# Exploring a minibinder for the minor tail protein

Target, the minor tail protein: MALVATLGKFKKDPQAVLDWDIDWSKWLARAGDTITAVSATVTPSGGLAVDSSSTSASAVKVWLSGGVAGTSYQVTVHITTSGGRQDDRSFQVDCKEM

Starting binder: MKITKEQLKEIVEEVLEELKDLPKSERTEQNVTMTLANDVADAGGDSEADLDAAQKIGQFIYNMYESGDDPNDPANKQKIKDFVDSL

This is the structural model for those sequences.
Amino acid sequence: MALVATLGKFKKDPQAVLDWDIDWSKWLARAGDTITAVSATVTPSGGLAVDSSSTSASAVKVWLSGGVAGTSYQVTVHITTSGGRQDDRSFQVDCKEM
Amino acid sequence: MKITKEQLKEIVEEVLEELKDLPKSERTEQNVTMTLANDVADAGGDSEADLDAAQKIGQFIYNMYESGDDPNDPANKQKIKDFVDSL
Repeated sequence: MALVATLGKFKKDPQAVLDWDIDWSKWLARAGDTITAVSATVTPSGGLAVDSSSTSASAVKVWLSGGVAGTSYQVTVHITTSGGRQDDRSFQVDCKEM
Repeated sequence: MKITKEQLKEIVEEVLEELKDLPKSERTEQNVTMTLANDVADAGGDSEADLDAAQKIGQFIYNMYESGDDPNDPANKQKIKDFVDSL
């Protein structure tokens, strides 16, 4: 499957600490895979922080904090599966004082 | 758009069942919206237009929860489907 599109666009106050869940369960069911590794990157760097990323067999929870008001960030979550497959999903966070 | 409105309505039904048993602390704006977006993308709706529609529907559902309306109530579910048709 082609990826590239941003799954959603969200507003965040720099002082908020919020979580996002990304569910791969339907994508994984095609091969019977489970998630074995996760990483998350934020672009641009230096403002919005990934405080943690945790995984179940089929989903990832990412905790985000910080961000510079007026800046938009792309958060990309990368998984590796038990079958050796990899996939990326991303979303956009627009930091605004709220 | 790659995904049809009929497919979107089917996905809405599925998402509402999935969200039905979640505690309120898990039905955040980002969780509701991402649940729908992930299902739309998995159904082949991975274009910008598909995912923009998914976000609008997800936000509509979230706002319904926030106003105290149950999206699984038949009248409210029909409002969601009518919103899908308006896109």

All structures and binding effects here are computed predictions, untested by experiment.

## Trial 1: D39G

Problem: Binder D39, in helix 2, forms a salt bridge with target K26. Is D39G likely to gain or lose affinity?

Solution: It is predicted to lose affinity, so D39 stays. Glycine makes no lasting contact, and the missing charge pair probably explains the loss.

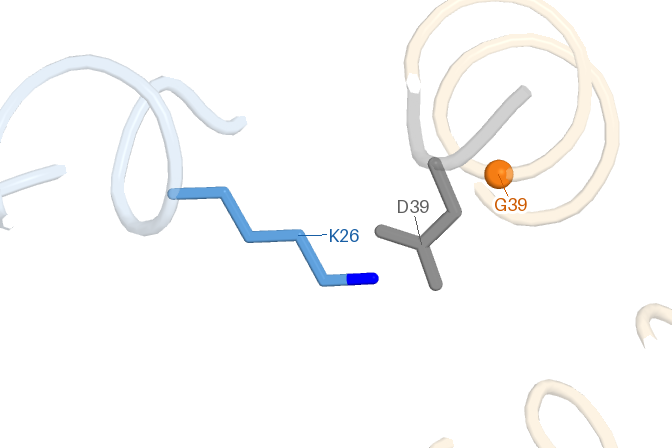
D39G beside target K26, with old side chains grey, new ones orange and target residues blue. Throughout, dashed lines are the polar contacts of just the one model drawn; the text follows the consensus of the predictions, so the two can differ.

## Trial 2: D39A and Q55N

Problem: Binder D39 pairs with target K26, while binder Q55, in helix 3, touches target G8 and K9. Do D39A and Q55N together favour complex formation?

Solution: Formation is predicted to be strongly disfavoured, and neither change is kept. No reliable bound arrangement emerges, and this trial cannot separate their effects.

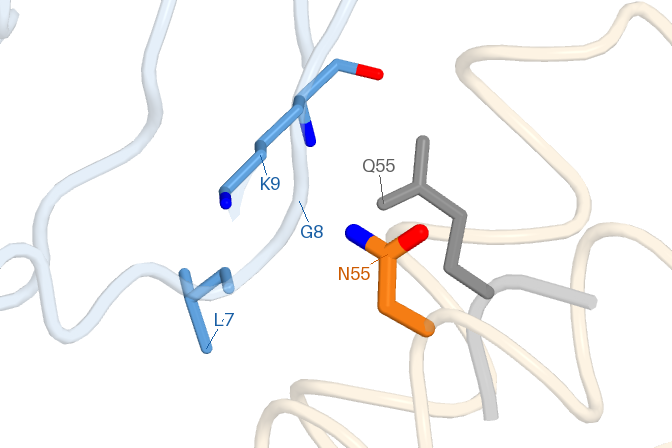
Q55N with target L7, G8 and K9.

## Trial 3: A41K

Problem: Binder A41, in helix 2, only grazes target L7. Does the A41K variant bind more tightly than the best design so far?

Solution: Yes, tighter binding is predicted, and A41K is kept. Lysine rests against target L7 and R89, although binder L51 loses its contact with that leucine. The longer reach probably helps.

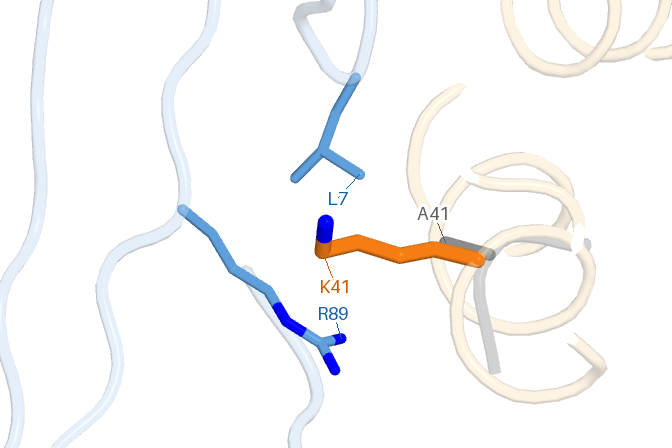
A41K with target L7 and R89.

## Trial 4: K41W

Problem: Binder K41 now touches target L7 and R89. Is binding preserved with K41W?

Solution: Yes, predicted binding is essentially preserved, and K41 stays. Tryptophan covers target A5 and L7, suggesting that reaching this leucine matters more than charge.

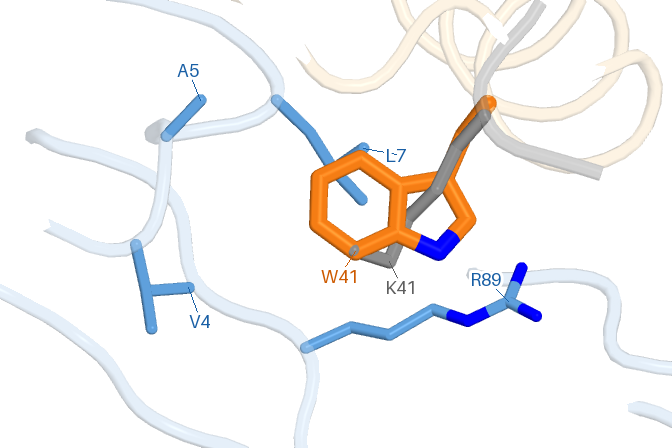
K41W with target V4, A5, L7 and R89.

## Trial 5: D46M

Problem: Binder D46, in a loop, just brushes target A5. Is the D46M variant a stronger binder?

Solution: No, it is predicted to be weaker, so D46 stays. Methionine makes the same marginal contact, which leaves the loss unexplained.

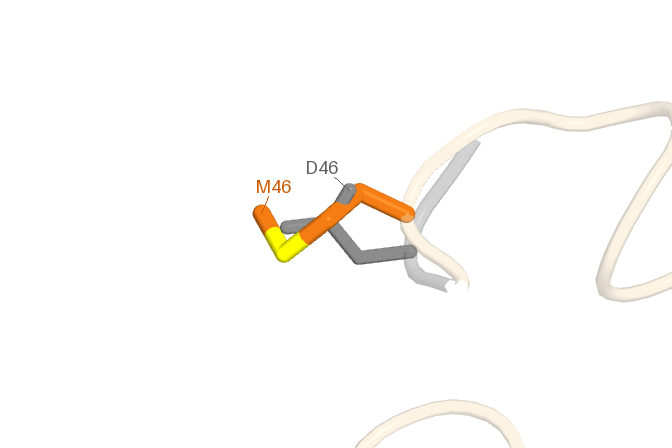
D46M, with no target residue close enough to draw.

## Trial 6: D42Q

Problem: Binder D42, in helix 2, touches target K26, forms a salt bridge with target R89 and makes a backbone hydrogen bond to target R30. How does D42Q affect recognition?

Solution: Predicted recognition suffers greatly, so D42 stays. Glutamine still touches target K26 and hydrogen-bonds to R89, but the salt bridge and R30 bond disappear. A neutral amide seems a poor substitute for the negative charge.

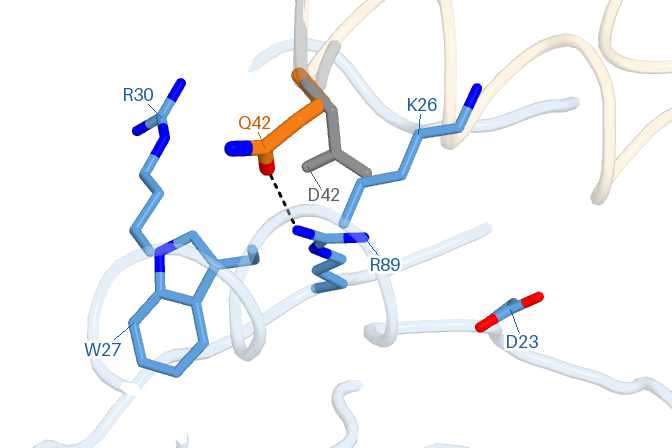
D42Q with target D23, K26, W27, R30 and R89.

## Trial 7: N38V

Problem: Binder N38, in helix 2, lies against target L7 and D23 and hydrogen-bonds to R89. Is N38V likely to gain or lose affinity?

Solution: A gain is predicted, and N38V is kept. Valine retains target L7 and D23, while neither it nor binder K41 now contacts target R89. A nonpolar side chain beside leucine probably outweighs the lost hydrogen bond.

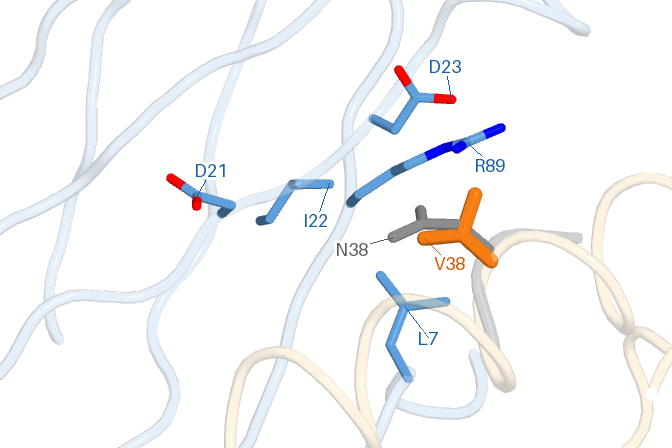
N38V with target L7, D23 and R89.

## Trial 8: Q55N

Problem: Binder Q55 rests on target G8 and K9, hydrogen-bonding to the latter's backbone. Is complex formation favoured or disfavoured by Q55N alone?

Solution: It is predicted to be favoured, and Q55N is kept. The shorter amide bonds to the backbone of both target L7 and K9, apparently a better fit. This points to D39A as the liability in trial 2, though the binder has since changed elsewhere.

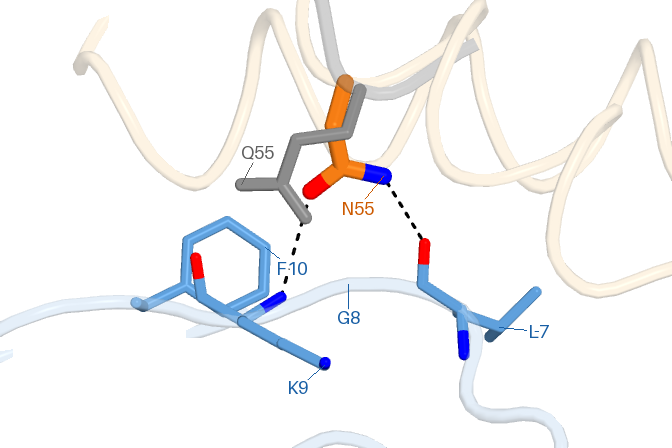
Q55N with target L7, G8, K9 and F10.

## Trial 9: Q7E

Problem: Binder Q7, in helix 1, has no persistent target contact. Does Q7E tighten binding over the best design so far?

Solution: No, modelled binding is about as tight, and Q7 stays. Glutamate also leaves the target unengaged, which probably explains the tolerance.

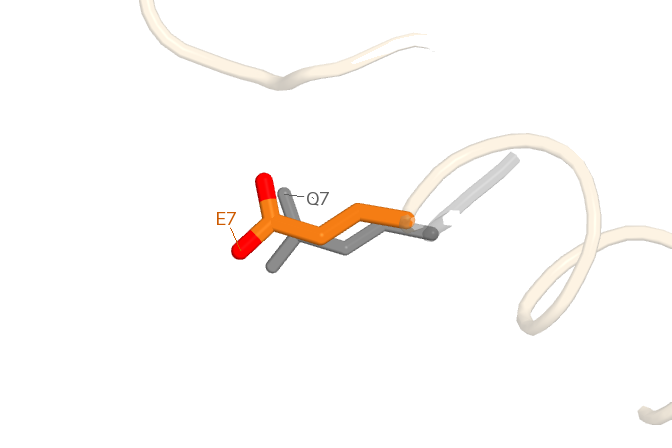
Q7E, with no target residue near enough to show.

## Trial 10: D42Y

Problem: Binder D42 touches target K26 and pairs with target R89. Is binding preserved with D42Y?

Solution: No, predicted binding is sharply reduced, so D42 stays. In a shifted pose, tyrosine meets target A16 and L18 and bonds to the backbone of D13, while binder E26 loses its salt bridge to target K61. Lost charge and added bulk may both upset the original arrangement.

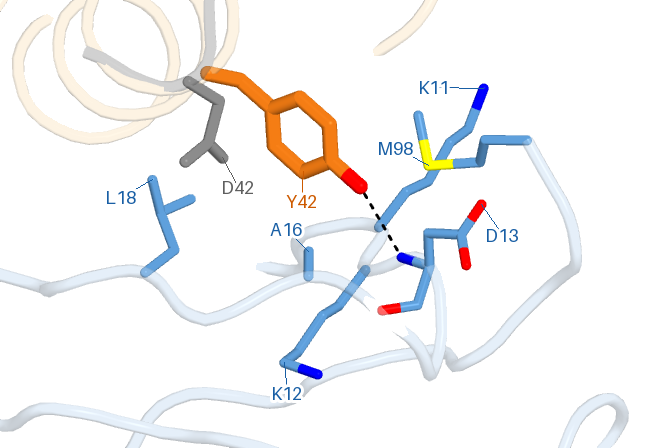
D42Y, with the old binder overlaid on the new pose near target D13, A16 and L18.

## Trial 11: S67K

Problem: Binder S67, in helix 3, makes no stable target contact. Is the S67K variant a stronger binder?

Solution: No, it is expected to bind about as well, and S67 stays. Lysine finds no target partner either, so its charge probably matters little.

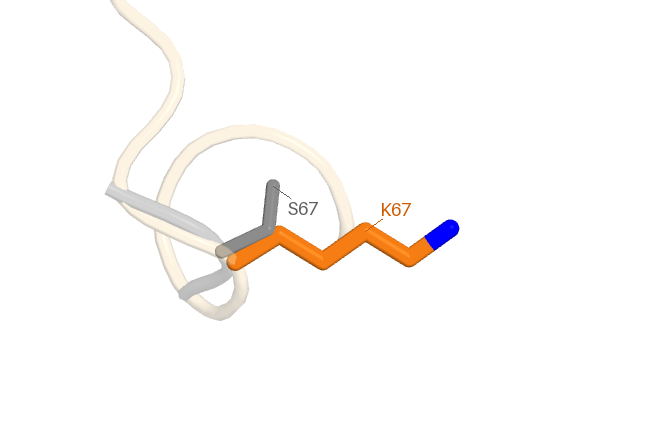
S67K, with no target residue within drawing range.

## Trial 12: N31S

Problem: Binder N31, in helix 2, lies against target D21 and hydrogen-bonds to its backbone and to target D19. What does N31S do to recognition?

Solution: Predicted recognition suffers badly, so N31 stays. Serine holds none of these contacts, and binder E26 loses its salt bridge with target K61 and its proximity to target D19 and D21. Serine may simply be too short.

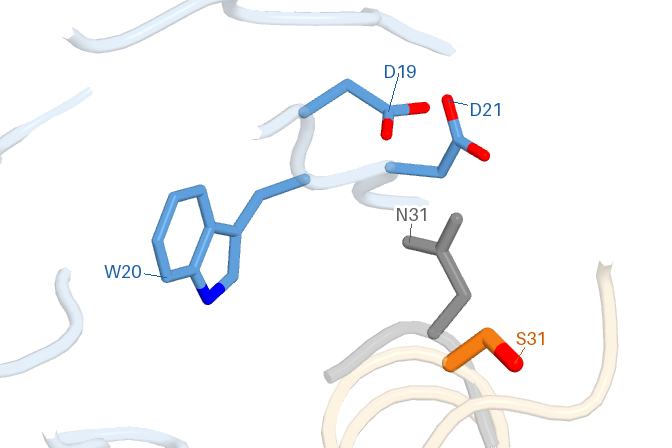
N31S with target D19, W20 and D21.

## Trial 13: V38N

Problem: Binder V38 sits against target L7 and D23. Is V38N likely to raise or lower affinity?

Solution: A large drop is predicted, so V38 stays. Asparagine and binder K41 both regain target R89, but position 38 loses target L7 and D23. Packing again appears more valuable than the hydrogen bond.

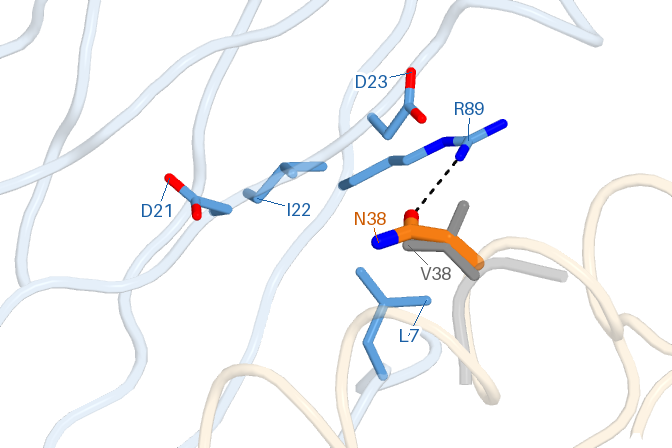
V38N with target L7, D23 and R89.

## Trial 14: V38D

Problem: With binder V38 still touching target L7 and D23, does V38D favour or disfavour complex formation?

Solution: The prediction strongly disfavours it, and V38 stays. No dependable pose is available to inspect, but a carboxylate would plausibly repel target D23 and be costly to bury against L7.

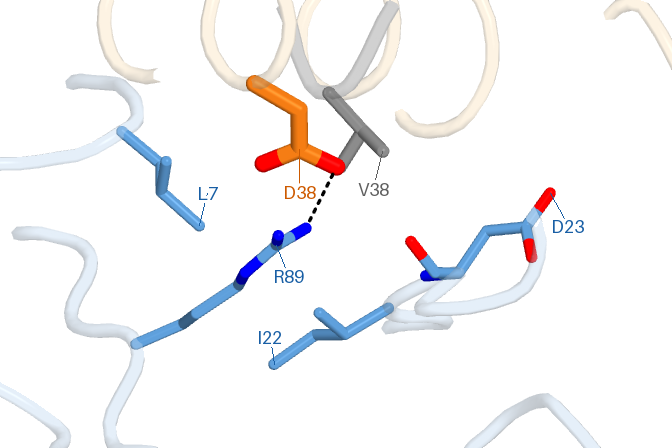
V38D with target L7, I22, D23 and R89.

## Trial 15: T33I and L51M

Problem: Binder T33, in helix 2, touches target F10, and binder L51, in helix 3, currently touches target A5 and L7. Do T33I and L51M together tighten binding?

Solution: Yes, tighter binding is predicted, and both are kept. Isoleucine meets target F10, and methionine meets target L7. Better hydrophobic packing is plausible, but this trial credits neither change individually.

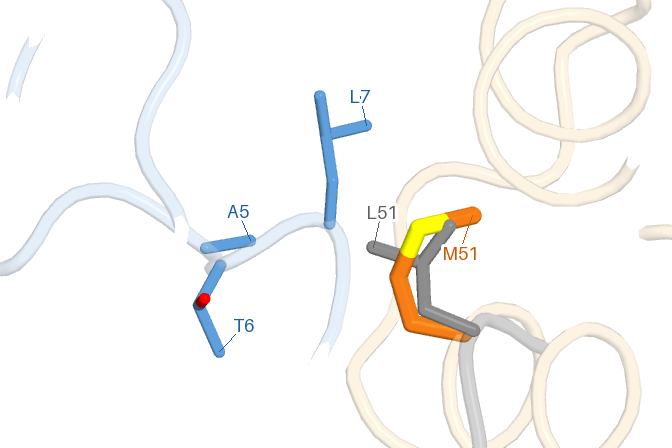
L51M with target A5, T6 and L7.

## Trial 16: M51L

Problem: Binder M51 leans on target L7. Is binding preserved with M51L?

Solution: Yes, predicted binding essentially holds, and M51 stays. Leucine also contacts target L7. The previous gain therefore probably comes from T33I, whose nonpolar side chain should suit the ring of target F10.

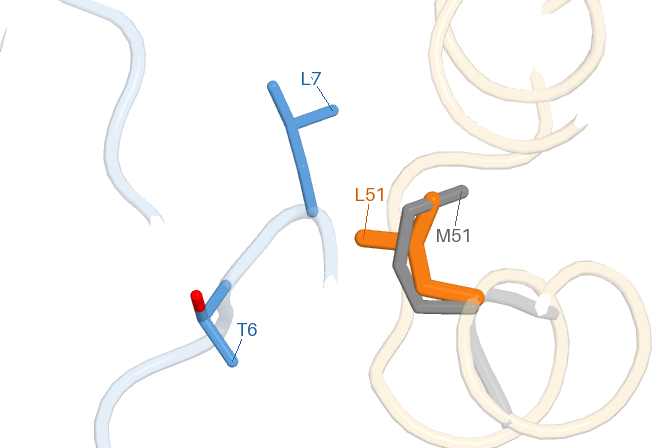
M51L with target T6 and L7.

## Trial 17: N31Y

Problem: Binder N31 touches target D21 and hydrogen-bonds to its backbone. Is the N31Y variant a stronger binder?

Solution: No, it is predicted to bind about as well, and N31 stays. Tyrosine loses the hydrogen bond but still touches target D21, and binder E26 loses the same neighbours as with N31S. Reaching target D21 may thus be what separates tyrosine from serine.

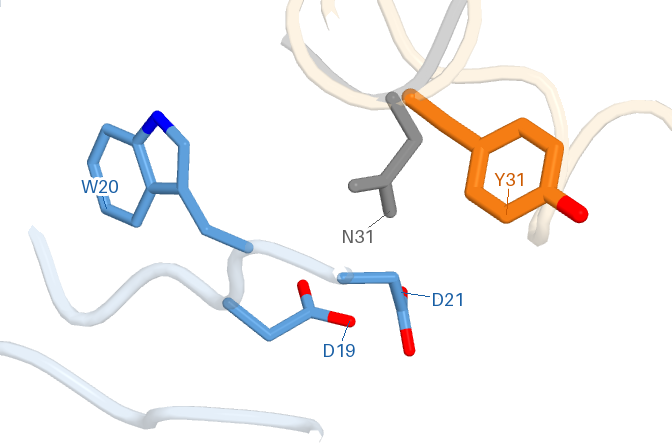
N31Y with target D19, W20 and D21.

## The resulting design

The overall best carries T33I, N38V, A41K, L51M and Q55N. It is predicted to bind far better than the starting binder, with a confidently modelled interface.

Final binder: MKITKEQLKEIVEEVLEELKDLPKSERTEQNVIMTLAVDVKDAGGDSEADMDAANKIGQFIYNMYESGDDPNDPANKQKIKDFVDSL

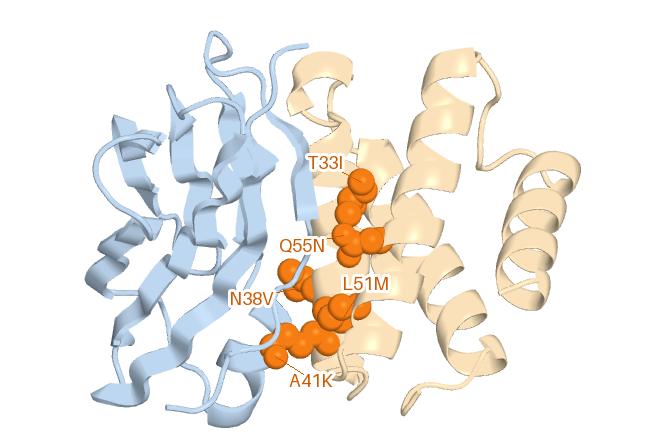
The final complex, with the target pale blue, the binder pale orange and side chains that differ from the start as orange spheres.

## What this target wants

The predictions favour nonpolar cover for target L7 and F10: valine at binder position 38, probably isoleucine at 33, a large side chain at 41, and methionine or leucine at 51. Binder Q30, M34 and A37 also contact this patch, but no trial tests them.

Around it, they favour binder D39 and D42 opposite target K26 and R89, asparagine at binder position 55 for the target's backbone, and asparagine or tyrosine at binder position 31 to reach target D21.

On the binder, the predictions argue against removing either acid, placing asparagine or aspartate at 38, shortening 31 to serine and, for unclear reasons, putting methionine at 46.